Fitting an antibody to acetone carboxylase

How does a binder cover greasy side chains without stranding the charges beside them? This site on acetone carboxylase from Micromonosporaceae mixes leucines and aromatic rings, which prefer burial, with lysines, arginine and aspartate, which need water or a polar partner.

The target sequence: MVEELSPQCSAKGCRASAAWQLLWNNPKLHDPQYRKTWLACADHRVSLGAFLEARSFLREVTPFVSADDASIS

The starting antibody Fv: VH: QVQLVQSGAEVKKPGSSVKVSCKASGGTFSDVVYSWVRQAPGQGLEWMGGIFPRDGKTNYAQKFQGRVTITADESTSTAYMELSSLRSEDTAVYYCAREPDESTSPGEAMAVWGQGTLVTVSS VL: AIRMTQSPSSVSASVGDRVTITCRASQGINDDLAWYQQKPGRAPKLLISTADDLESGVPSRFSGGGSGRGFTLTISSLQLEDFATYYCQQDDDIPFTFGQGTKVEIK

All structures and binding effects here are computed, not measured. Numbering runs sequentially along each chain. Antibody residues are marked VH or VL, and the starting design is our first lead.

1. VH Arg54 rests against target Tyr34, while VL Ile94 grazes target Lys28 and Leu29. Does VH R54Y + VL I94F gain or lose affinity? It is predicted to lose affinity. No reliable pose emerges, so neither aromatic replacement can be singled out.

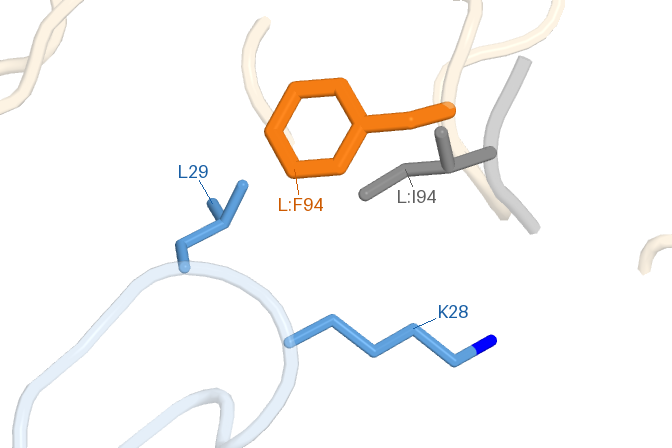
VL I94F beside target Lys28 and Leu29, with the old side chain gray, the new one orange and target residues blue. Dashes in these pictures mark polar contacts in a single prediction; the description keeps to bonds found in a majority of the models.

2. VH Ser105 brushes target Trp38 and Phe51. Could VH S105N weaken the interaction? Unlikely; predicted binding stays similar, and serine stays. Asparagine skims only Trp38, and VH Lys57 loses its hydrogen bond to the target His30 backbone, apparently at little cost.

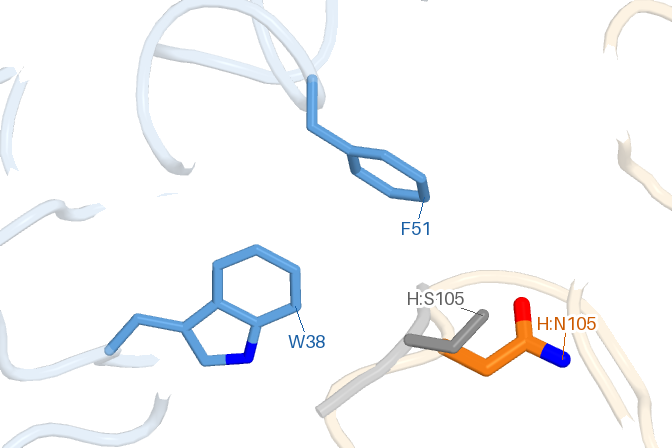
VH S105N with target Trp38 and Phe51.

3. VH Glu102 has no steady partner, VH Thr104 lies against target Ala11 and Lys12, and VL Asp32 forms a salt bridge with target Arg55. Is VH E102Y + VH T104R + VL D32L a gain, loss or wash? A computed loss, with no dependable pose. Removing the bridge or putting arginine near a lysine could each hurt.

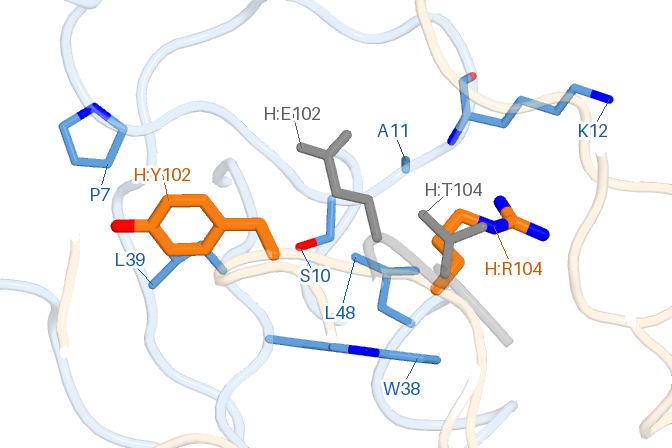
VH T104R + VH E102Y near target residues including Ala11, Lys12 and Trp38.

4. VH Asp31 lightly touches target Tyr34 and Lys36, and VL Leu54 makes a backbone hydrogen bond to target Lys12. Will the target be bound less tightly after VH D31R + VL L54Q? Yes, by prediction. The pose is uncertain, though repulsion between the new arginine and Lys36 is plausible.

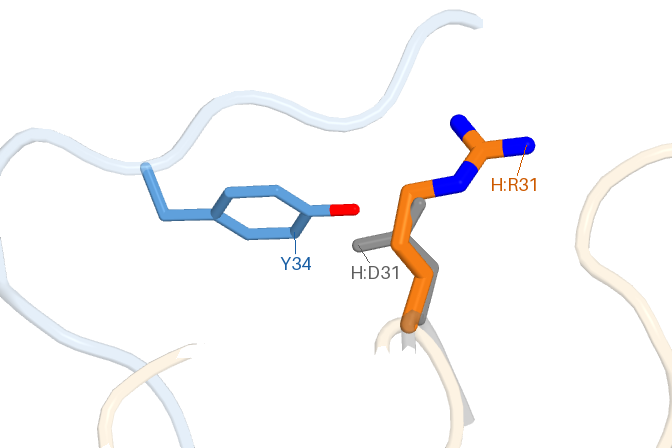
VH D31R with target Tyr34.

5. VL Glu55 just reaches target Lys12. Is complex formation favored or disfavored by VL E55S? Neither, in the model, so the current lead stands. Serine finds no steady partner, and VH Pro106 slips off target Leu52. The glutamate's charge seems dispensable.

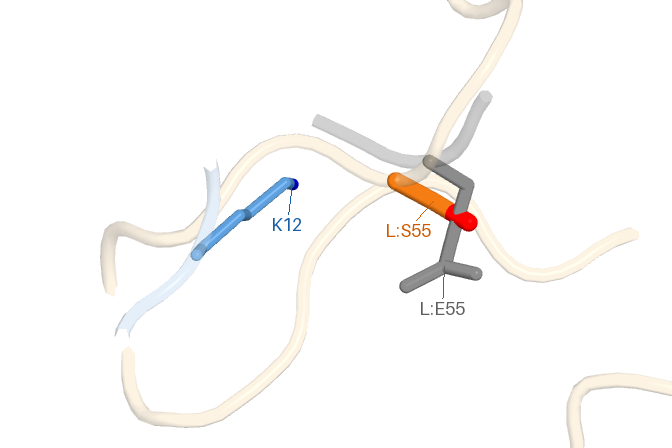
VL E55S with target Lys12.

6. VL Asp31 sits at the fringe of target Arg55. Does VL D31Y gain or lose affinity? It loses predicted affinity. A bulky ring may fit poorly here, but there is no trustworthy pose to confirm that.

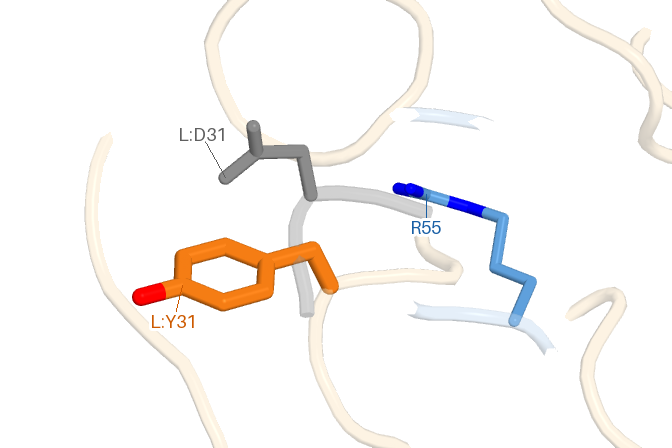
VL D31Y with target Arg55.

7. VH Val33 presses against target Leu29, and VL Asn30 grazes target Arg55. Could VH V33W + VL N30Q weaken the interaction? Unlikely; it is expected to strengthen it, and becomes the current lead. Tryptophan keeps the Leu29 contact, while glutamine settles against Arg55. More nonpolar surface and longer reach may both help, but this round cannot separate them.

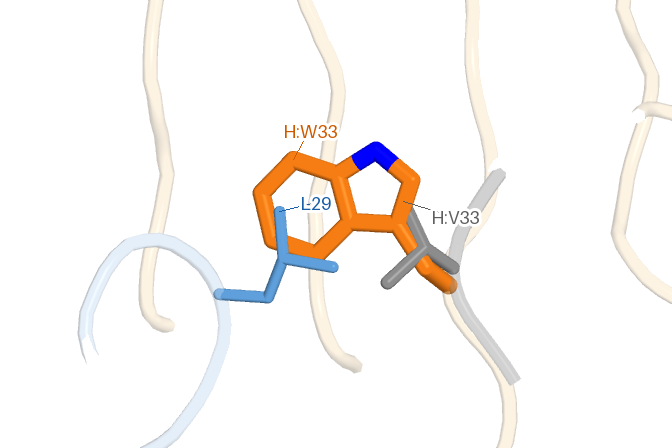
VH V33W with target Leu29.

8. VH Ser103 makes a backbone hydrogen bond to target Trp38, and VL Gln30 leans on target Arg55. VH S103G + VL Q30F: gain, loss or wash? A predicted wash, so neither is kept. Glycine preserves the bond, which needs no side chain. Phenylalanine covers target Ala54 and Arg55, and VH Asp31 meets target Tyr34, yet the extra contact brings no net benefit.

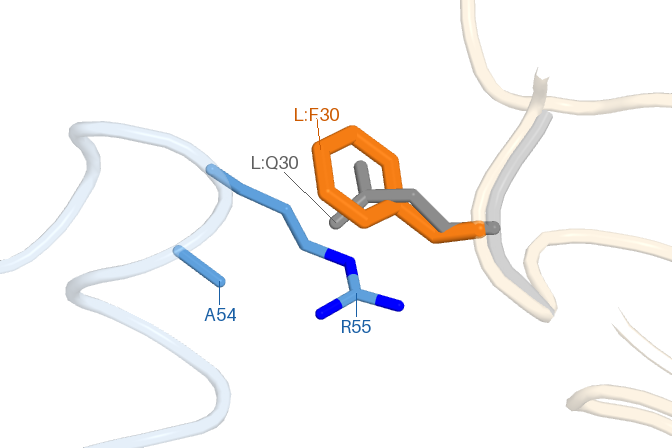
VL Q30F with target Ala54 and Arg55.

9. VL Asp53 lies against target Lys12 and forms a salt bridge with it. Will the target be bound less tightly after VL D53S? No, about equally tightly in the model, and aspartate stays. Serine hydrogen-bonds to Lys12, suggesting that a neutral polar partner suffices.

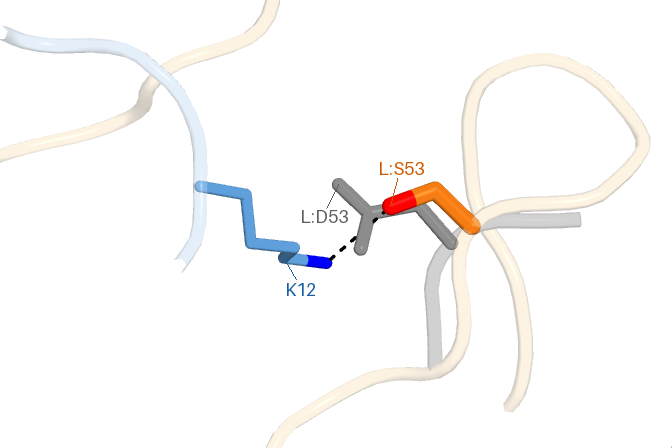
VL D53S with target Lys12.

10. In the current lead, VL Asp31 now forms a salt bridge with target Arg55. Is complex formation favored or disfavored by VL D31T? Favored, by prediction, and the replacement is kept. Threonine hydrogen-bonds to Arg55 instead. It may be cheaper to strip of water than aspartate, and easier to fit than tyrosine.

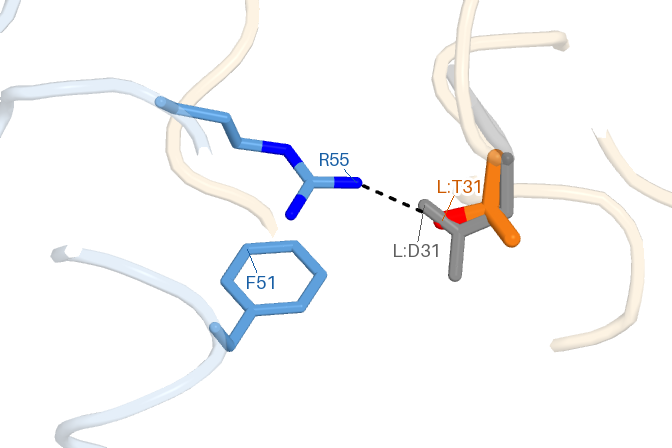
VL D31T with target Phe51 and Arg55.

11. VH Asp55 sits against target Asp31, pairing like charges. Does VH D55P gain or lose affinity? It is computed to lose affinity. Proline still contacts that aspartate, but VH Arg54 leaves target Tyr34 and VL Asp92 loses its backbone hydrogen bond to target Lys28. Proline's rigidity may distort the loop, outweighing any relief from repulsion.

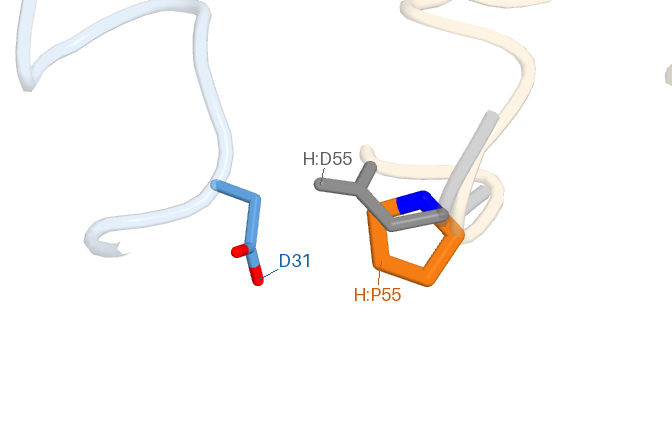
VH D55P with target Asp31.

12. VH Asp55 still faces target Asp31, VH Pro106 nestles among target Trp24, Trp38, Phe51, Leu52 and Phe57, and VH Glu108 lies on target Leu29. Could VH D55S + VH P106A + VH E108I weaken the interaction? Unlikely; predicted binding is far stronger, making this the current lead. Serine only grazes the aspartate, and isoleucine covers Leu29. Alanine retains Trp24 and Phe57 and adds a backbone hydrogen bond to target Asn26. Target Lys36 trades its salt bridge with VH Glu99 for a backbone hydrogen bond from VH Asp31. Less repulsion and a greasier partner for Leu29 are plausible reasons, though no replacement is tested alone.

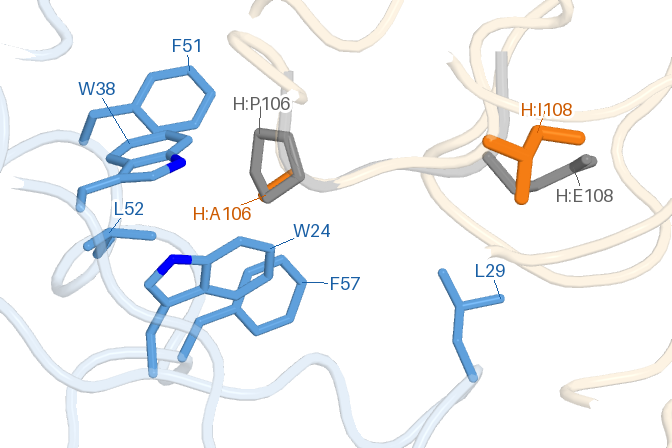
VH P106A + VH E108I with target Trp24, Leu29, Trp38, Phe51, Leu52 and Phe57.

13. VH Gly107 skims target Asn26 and Leu29. A quick check on VH G107S: gain, loss or wash? A modeled loss. Serine makes no lasting contact, and the backbone bonds from VH Ala106 to target Asn26 and VH Asp31 to target Lys36 vanish, although VH Lys57 regains bonds to the target backbone. Glycine probably permits a loop shape that serine resists.

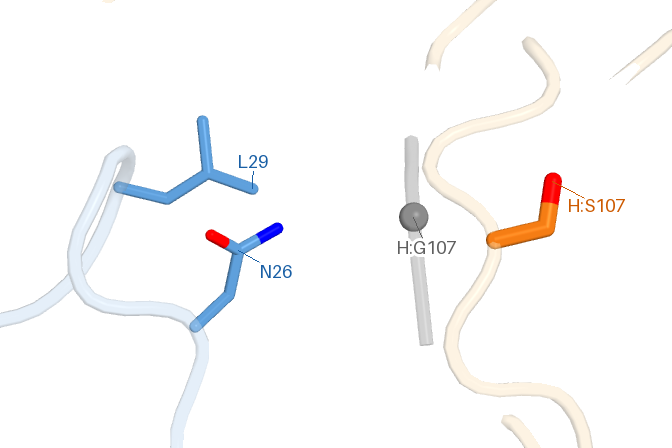
VH G107S with target Asn26 and Leu29.

14. VH Ser105 now brushes target Trp24 and Trp38. Will the target be bound less tightly after VH S105G? No, predicted binding is similar, and the current lead stands. Glycine keeps those faint contacts. The VH Glu99 bridge to target Lys36 returns, perhaps offsetting lost backbone bonds from VH Asp31 and VH Ser103.

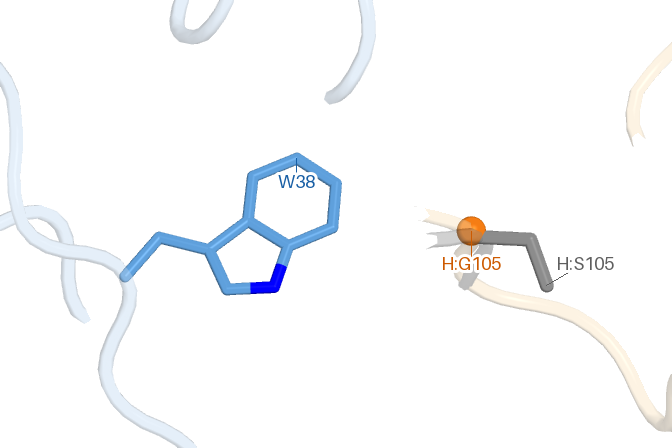
VH S105G with target Trp38.

15. VH Trp33 and VH Ile108 both contact target Leu29, while VL Gln30 rests on target Arg55. Is complex formation favored or disfavored by VH W33V + VH I108A + VL Q30D? Strongly disfavored, by prediction. Valine and alanine still reach Leu29, but aspartate hardly meets Arg55, and VH Asp31 loses its hydrogen bonds to target Tyr34 and Lys36. Thinner cover over Leu29 may contribute, though the blame cannot be divided.

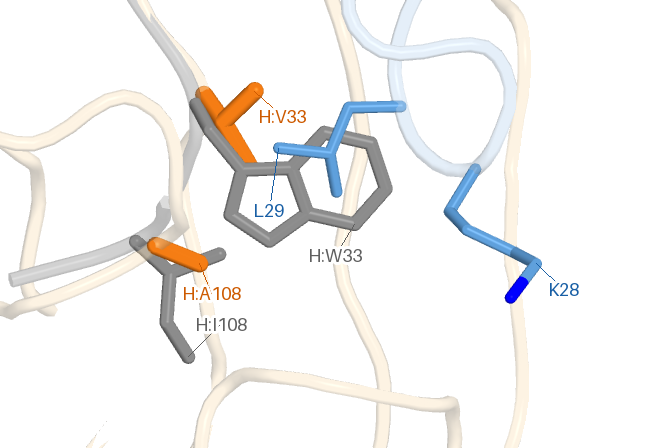
VH W33V + VH I108A with target Lys28 and Leu29.

The best design comes from round 12 and is predicted to bind far better than the start. It carries VH V33W + D55S + P106A + E108I and VL N30Q + D31T.

Its sequence: VH: QVQLVQSGAEVKKPGSSVKVSCKASGGTFSDVWYSWVRQAPGQGLEWMGGIFPRSGKTNYAQKFQGRVTITADESTSTAYMELSSLRSEDTAVYYCAREPDESTSAGIAMAVWGQGTLVTVSS VL: AIRMTQSPSSVSASVGDRVTITCRASQGIQTDLAWYQQKPGRAPKLLISTADDLESGVPSRFSGGGSGRGFTLTISSLQLEDFATYYCQQDDDIPFTFGQGTKVEIK

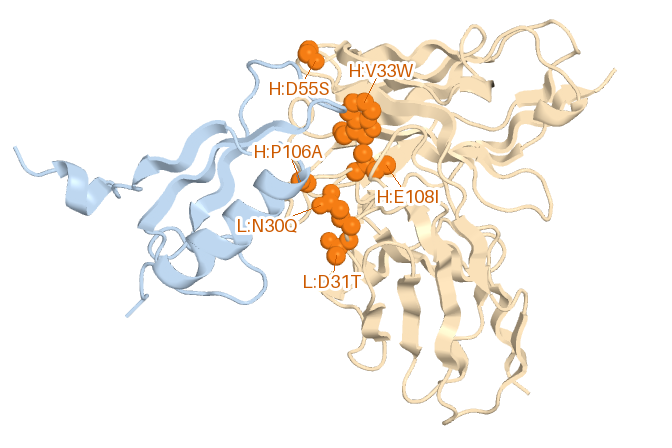
The final complex, with the target pale blue, the binder pale orange and side chains that differ from the start as orange spheres.

So what does this target want? The predictions favor substantial nonpolar side chains around target Leu29, namely VH Trp33 and VH Ile108 alongside VL Phe96, though the evidence comes from combined replacements. VH Phe52 and VH Arg54 cover target Tyr34. In the third VH binding loop, the favored design has a small Ala106 against target Trp24 and Phe57, followed by a flexible Gly107.

Around the target's positive charges, the predictions favor polar partners that need not all be acidic. VL Gln30, Thr31 and Asp32 surround target Arg55, and either aspartate or serine at VL 53 suits target Lys12. Opposite target Asp31, the best design places a small, neutral serine at VH 55. The predictions argue against proline there, tyrosine at VL 31, serine at VH 107, and shrinking the Leu29 partners while making VL 30 acidic.